Designing a nanobody against a FLYWCH-type domain

The site on this FLYWCH-type domain-containing protein, from the aphid Macrosiphum euphorbiae, is made largely of loops in which greasy side chains, charges and exposed backbone lie side by side. A binder has to cover the nonpolar parts while giving partners to the polar groups it takes away from water. All structures and binding outcomes here are computer predictions, not measurements.

Target: MEVIKSNKGGNKICWRGYTYIMKHQGRKRLTWRCTKERSLKCRGTMYTDLQIGHPQIGKVHSHIADKHEVNAIKCIYKLKEAAKQTKTNPAEIYAENVKTLDAQSQA

Starting nanobody: QVQLVESGGGLVQAGGSLRLSCAASGSIFSLLTMGWYRQAPGKQRDFLAVIQPDGSTNYADSVKGRFTISRDNAKNTAYLQMNSLKVEDTAVYYCAAENTVDPIDSYWGQGTQVTVSS

Co-folded model of the target and the binder:
């Protein structure tokens, strides 16, 4: 499970070939909904504790998981974050993030 | 390891019908979620329909009412019935599968071409 920032600044979870955004904060847990709820009418959910740990499967998704799409989303996020810091040239930023993505894909 | 083989694609006139089949092997078919996607040249791959092991379905708005996904667990096969075909339905159609017990991996077929002529 990996957490990134969405374009709107909120937390997005990348987990098992799906992406999630916050749906509800309960007293002891957070409920997260699939980012494709509106576009695909996906009913998929997951849960975490209040510290965004111990992920648990909620409702089944209404579309097939896509680990390559989710890995691309994470890679694009890391490239954007590295570019904001402007401390490394773009080629080095790309190479570092590609190495990280390859390791995750091989794991 | 799951292998998926699509069939039933081809050339059809607008307003016509086709039935696509997806034969699955290498896993317990009754545990698979089965889906259909398509990709037209220069476009992203689009979700069309999914059918769960319990038979529940979900459809993209663009095909709802025209396309029907079904499954036959005895034949290890999923189907996509496509009615009232339009020229904009022209694409490569992909079968996909995912194990609902272990959704870590999804499996994709090689695709079958569907061409709708006016």
């Amino acid at each position: 499970m990996e957490v990134i920032k969405s374009n709107k600044g909120g937390n997005k979870i990348c987990w098992r070939g799906y992406t999630y955004i916050m749906k509800h904060q309960g007293r002891k847990r957070l409920t997260w909904r699939c980012t494709k709820e509106r576009s695909l009418k996906c009913r998929g959910t997951m849960y975490t504790d209040l510290q965004i740990g111990h992920p648990q499967i909620g409702k089944v998704h209404s579309h097939i998981a896509d680990k390559h799409e989710v890995n691309a989303i994470k890679c694009i996020y890391k490239l954007k974050e590295a570019a904001k810091q402007t401390k490394t040239n773009p080629a080095e930023i790309y190479a570092e993030n590609v190495k990280t993505l390859d390791a995750q894909s091989q794991a | 390891q799951v292998q998926l083989v699509e069939s039933g694609g081809g050339l059809v006139q607008a307003g016509g019908s086709l039935r696509l089949s997806c034969a699955a092997s290498g896993s317990i078919f009754s545990l698979l979620t089965m889906g259909w996607y398509r990709q037209a040249p220069g476009k992203q791959r689009d979700f069309l329909a999914v059918i769960q092991p319990d038979g529940s379905t979900n459809y993209a708005d663009s095909v709802k009412g025209r396309f029907t996904i079904s499954r036959d667990n005895a034949k290890n096969t999923a189907y996509l019935q496509m009615n009232s075909l339009k020229v904009e339905d022209t694409a490569v159609y992909y079968c996909a599968a995912e194990n609902t017990v272990d959704p870590i991996d999804s499996y994709w077929g090689q695709g079958t071409q569907v061409t709708v002529s006016s």

Residues are numbered sequentially along each chain, without an antibody numbering scheme. Every replacement is in the nanobody, and each step is compared with the working design, the best so far.

We begin with E98D in CDR3. E98 lies against the target's I64 and hydrogen-bonds to Y18 and the backbone of A65. The modelled interface improves, and D98 is kept. It preserves these contacts, while the binder's T100 reaches V60, D102 pairs with R16, and R45 loses its salt bridge to D66. The neighbouring loop may have settled more favorably.

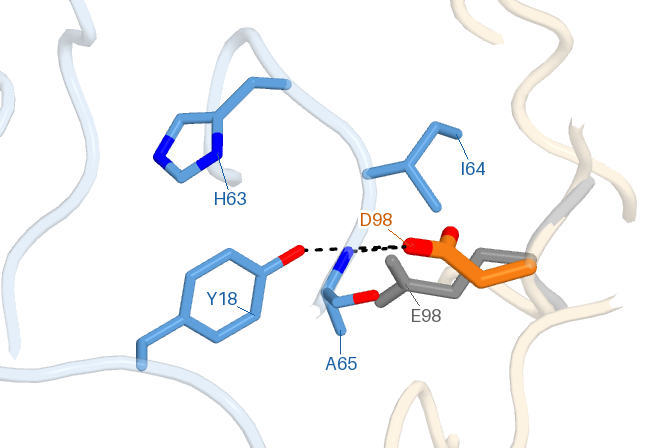
E98D beside target Y18, I64 and A65, with the old side chain gray, the new one orange and target residues blue. Dashes in these pictures mark polar contacts in a single prediction; the text follows the consensus of the predictions, so the two can differ.

Next comes Q52L/V101R/D102R/I104D. In CDR2, Q52 touches the target's V60 and bonds to the H61 backbone. In CDR3, D102 pairs with R16, which V101 and I104 only graze. Again the modelled interface improves, and all four are carried forward. L52 keeps the V60 contact, R101 grazes R16, and R102 has no lasting partner, while D104 and P103 settle against R16. Leucine suits a valine neighbour, but no single replacement can be credited.

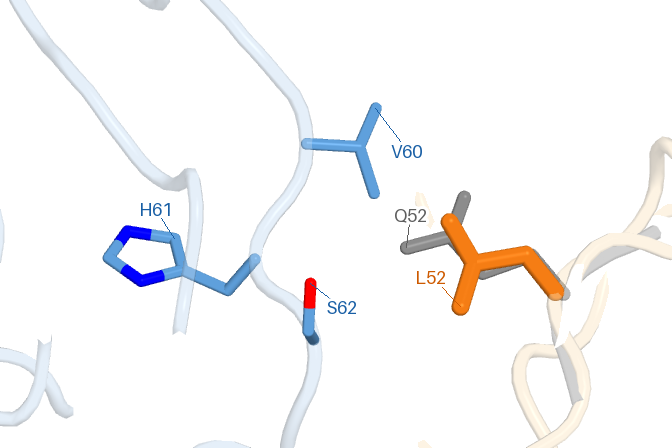
Q52L near target V60, H61 and S62.

In N58D/A97V/D98F/S106G, three of the old residues are hydrogen bonders: N58 to the target's backbone at L40 and S62, D98 to Y18 and A65, and S106 to A65. A97 just brushes I64. The modelled interface deteriorates sharply, leaving no reliable placement of the binder. Removing several polar anchors together is a plausible cause.

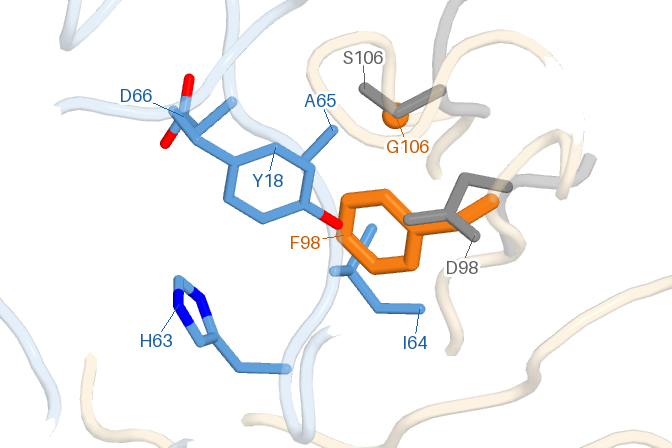
D98F and S106G laid onto the earlier pose, near target Y18, I64 and A65.

A97P/D98P/D104P/S106K changes the same three CDR3 positions beside the target's I64 and A65, along with D104, which rests on R16. A severe deterioration follows, again without a trustworthy pose. Prolines restrict the backbone and lack an amide hydrogen, so they may distort the loop.

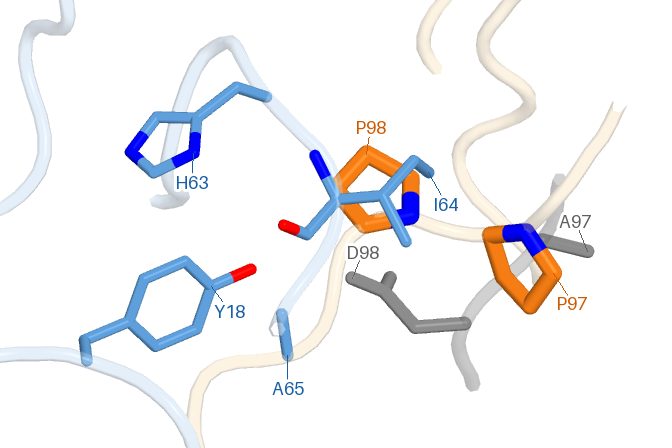
D98P and A97P laid onto the earlier pose, near target Y18, I64 and A65.

D104Y trades the aspartate lying against the target's R16 for an aromatic ring. The modelled interface is essentially unchanged, and D104 stays. Tyrosine also leans on R16, suggesting that either side chain can supply this contact.

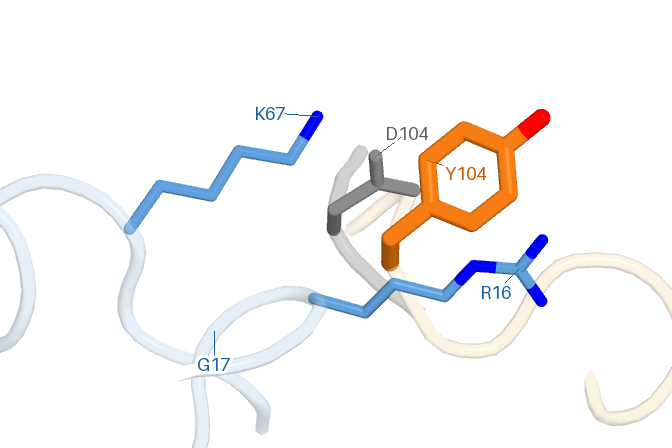
D104Y near target R16 and K67.

A96V enlarges a CDR3 residue that touches the target's I64. The modelled interface deteriorates. Valine still meets I64, but the binder's S106 loses its bond to the A65 backbone, perhaps because the branched side chain crowds a close fit.

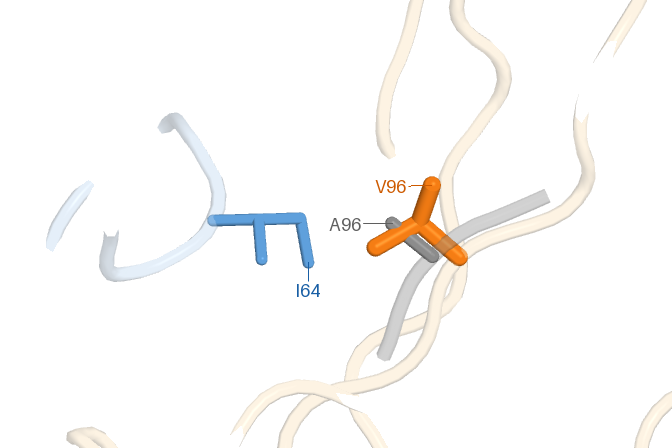
A96V beside target I64.

P103Q replaces a proline resting on the target's R16 and Y18. This step improves the modelled interface, so Q103 joins the working design. It lies against Y18 and I57 and forms a backbone-to-backbone hydrogen bond with G17, while R102 bonds through its backbone to R16. Removing proline frees an amide hydrogen and loosens the loop, which probably allows this pairing.

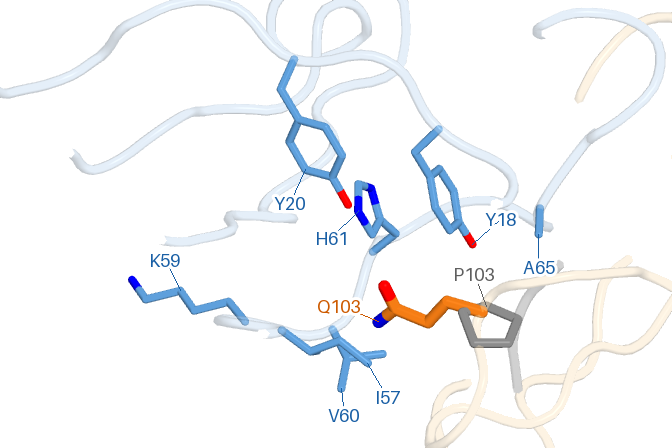
P103Q among target Y18, I57, V60 and H61.

D98M/R102D/Q103P/D105T alters D98, bonded to the target's Y18 and A65; R102 and Q103, bonded to R16 and G17; and D105, which skims A65 and K67. The modelled interface deteriorates greatly. M98 still covers I64 and A65, but the hydrogen bonds from 98, 102 and 103 vanish. Their loss seems to outweigh a new salt bridge from D104 to R16.

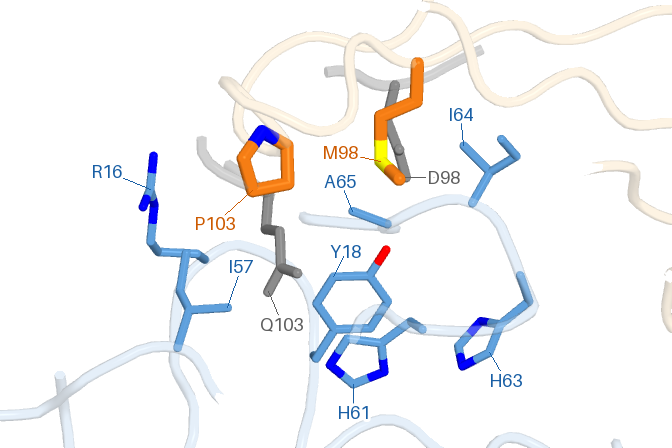
Q103P and D98M near target R16, Y18, I64 and A65.

L52F puts a ring where leucine meets the target's V60. The deterioration is large, and the binder shifts. F52 only brushes S62, and D98 loses its bond to Y18. The ring is probably too bulky for the original arrangement.

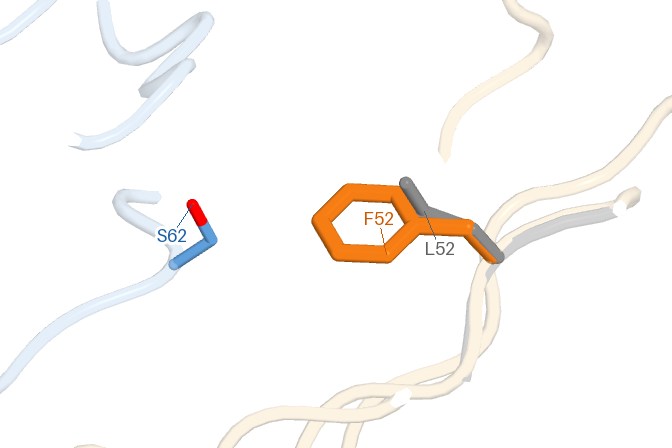
L52F near target S62, with the old binder laid onto the new pose.

A97E adds length and charge to a residue in faint contact with the target's I64. The modelled interface deteriorates badly, and the binder docks differently. E97 finds no steady partner, so the harm may be indirect, through the shape of the CDR3 base.

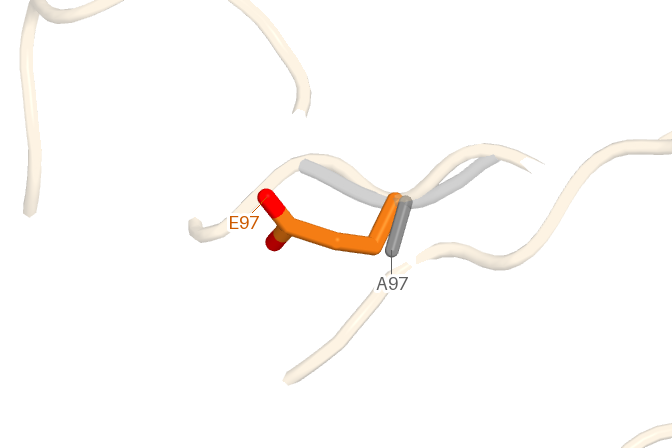
A97E with the old binder laid onto the new pose and no target residue close enough to draw.

P53S changes a CDR2 residue with no regular target contact. The modelled interface holds level, and P53 remains. Serine makes no lasting contact either, which likely explains the indifference.

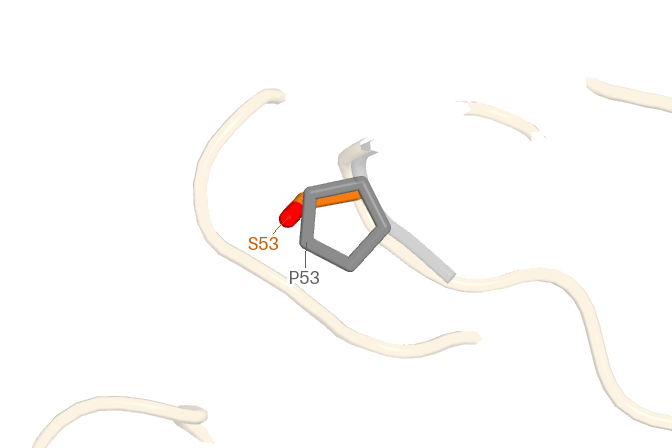
P53S, with no target residue close enough to draw.

D98Q removes the charge from the residue that covers the target's I64 and A65 and bonds to Y18 and the A65 backbone. Little changes in the modelled interface, and D98 is retained. Glutamine makes the same hydrogen bonds, so charge appears dispensable. It is also as long as glutamate, so shortness alone cannot explain the earlier gain from E98D.

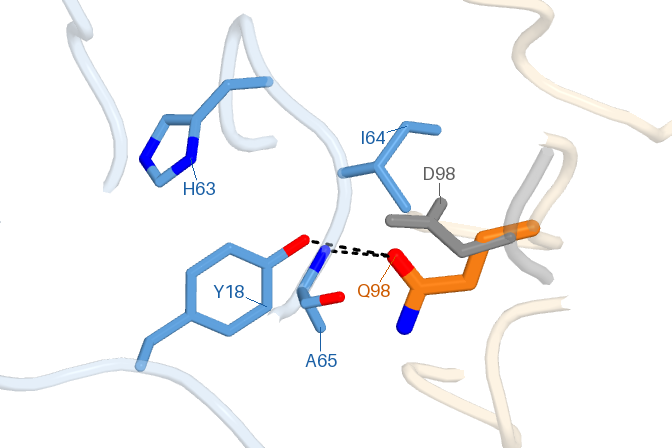
D98Q beside target Y18, I64 and A65.

D98E/R101V/Q103P/D104T acts on D98 at the target's Y18 and A65, R101 grazing R16 and I57, Q103 bonded to G17, and D104, which now pairs with K67. The modelled interface deteriorates. E98 keeps its hydrogen bonds, but V101 and T104 lack steady contacts, P103 retains only I57, and R102 loses its bond to R16. A looser hold by the CDR3 tip may be responsible.

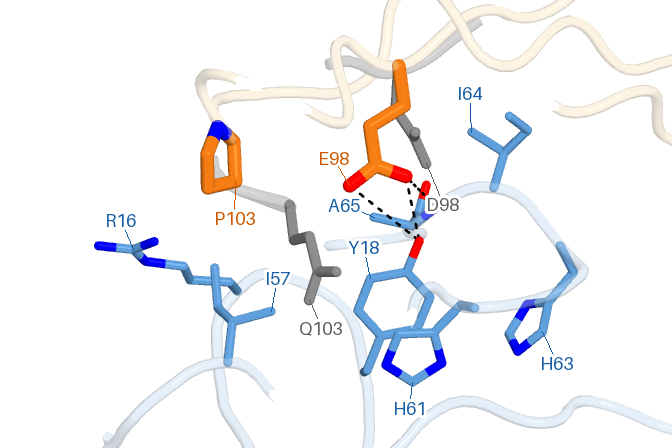
D98E and Q103P near target R16, Y18, I57 and I64.

G35T adds a side chain at a CDR1 glycine that just reaches the target's I64. The modelled interface deteriorates steeply. The binder takes another pose, with T35 skimming V60 and H61. Glycine probably leaves room that I64 needs.

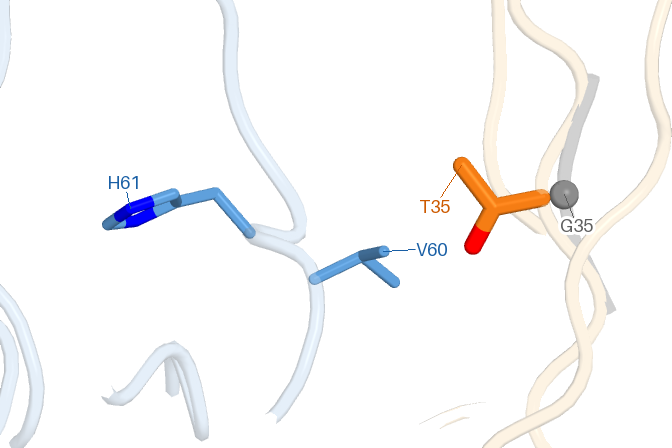
G35T near target V60 and H61, with the old binder laid onto the new pose.

T33N, also in CDR1, replaces a threonine lying against the target's I64. Here the modelled interface improves, and N33 is adopted. Asparagine only brushes V60 and I64, but Q103 now hydrogen-bonds to Y18 and touches V60. The benefit may come from repositioning CDR3, since the contacts of N33 do not explain it.

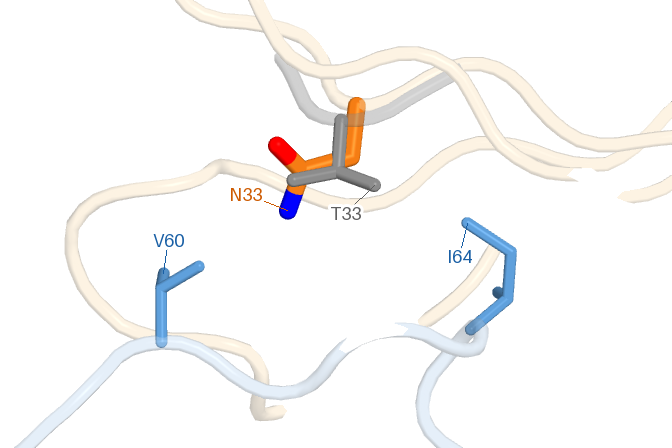
T33N near target V60 and I64.

Y59W enlarges a CDR2 residue that has no steady partner on the target. The modelled interface stays much the same, and Y59 is kept. Tryptophan likewise stays clear, so its extra surface apparently goes unused.

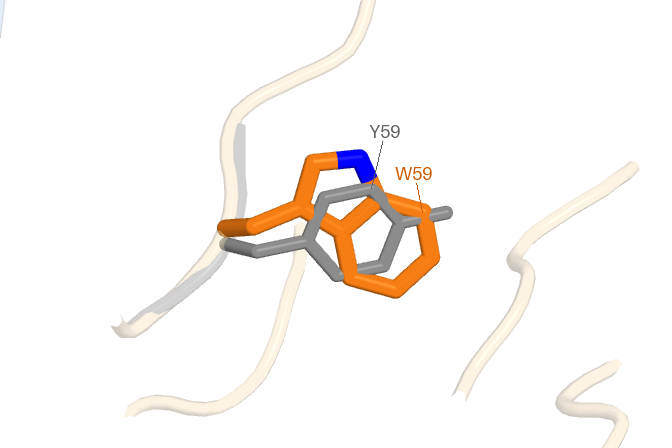
Y59W, with no target residue close enough to draw.

Q103W replaces a glutamine now nestled among the target's Y18, V60 and H61, bonding to Y18 and the H61 backbone. A marked deterioration of the modelled interface results. W103 lies against R16 and I57 instead, and R102 loses its backbone bond to R16. The large ring presumably cannot reproduce glutamine's fit and polar contacts.

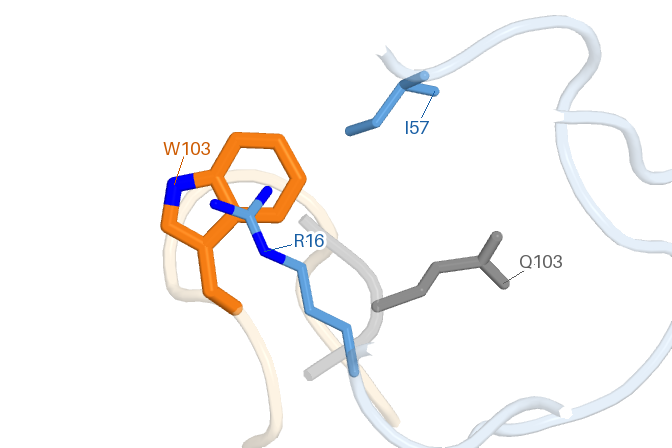
Q103W near target R16 and I57, with the old binder laid onto the new pose.

D104Y returns, with D104 now both resting on the target's R16 and forming a salt bridge with K67. The modelled interface deteriorates heavily. Y104 touches R16 and I57 and bonds through its backbone to K67, but the salt bridge is gone, as are the links from the binder's D61 to K41 and R102 to R16. This replacement was neutral earlier, likely because aspartate had not yet acquired its charged partner.

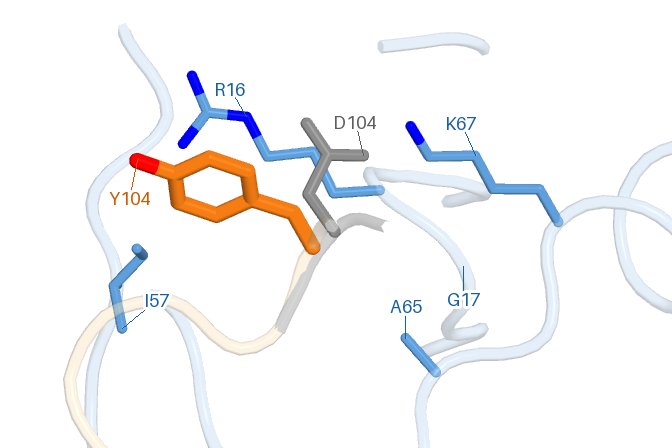
D104Y near target R16, I57 and K67.

The best design overall carries T33N/Q52L/E98D/V101R/D102R/P103Q/I104D. Its modelled interface is confidently predicted and far better than that of the start.

Final nanobody: QVQLVESGGGLVQAGGSLRLSCAASGSIFSLLNMGWYRQAPGKQRDFLAVILPDGSTNYADSVKGRFTISRDNAKNTAYLQMNSLKVEDTAVYYCAADNTRRQDDSYWGQGTQVTVSS

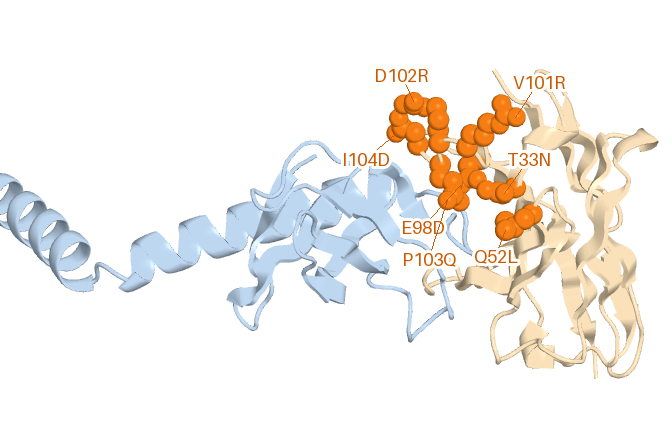
The final complex, with the target pale blue, the binder pale orange and side chains that differ from the start as orange spheres.

The predictions favor a binder that fits closely around the target's loop from V60 to D66 and hydrogen-bonds to its backbone. The nanobody's Y37, A96 and D98 surround I64, F47 covers L40 and H63, and V50 meets S62. Y37, N58, D98, Q103 and S106 supply bonds to the backbone. At the edges, binder R45 pairs with D66, D61 with K41, and D104 and D105 with K67. Several of these positions were never varied alone, so their roles rest on modelled contacts.

The favored side chains are small at 35, 96 and 97, with asparagine at 33, aspartate or glutamine at 98, glutamine at 103, and aspartate at 104 once it can reach K67. Positions 53 and 59 tolerate the changes tried. The predictions argue against added bulk near the target's I64, against an aromatic ring at 52 or 103, against proline at 103, and against assuming that a replacement stays harmless after its neighbours change.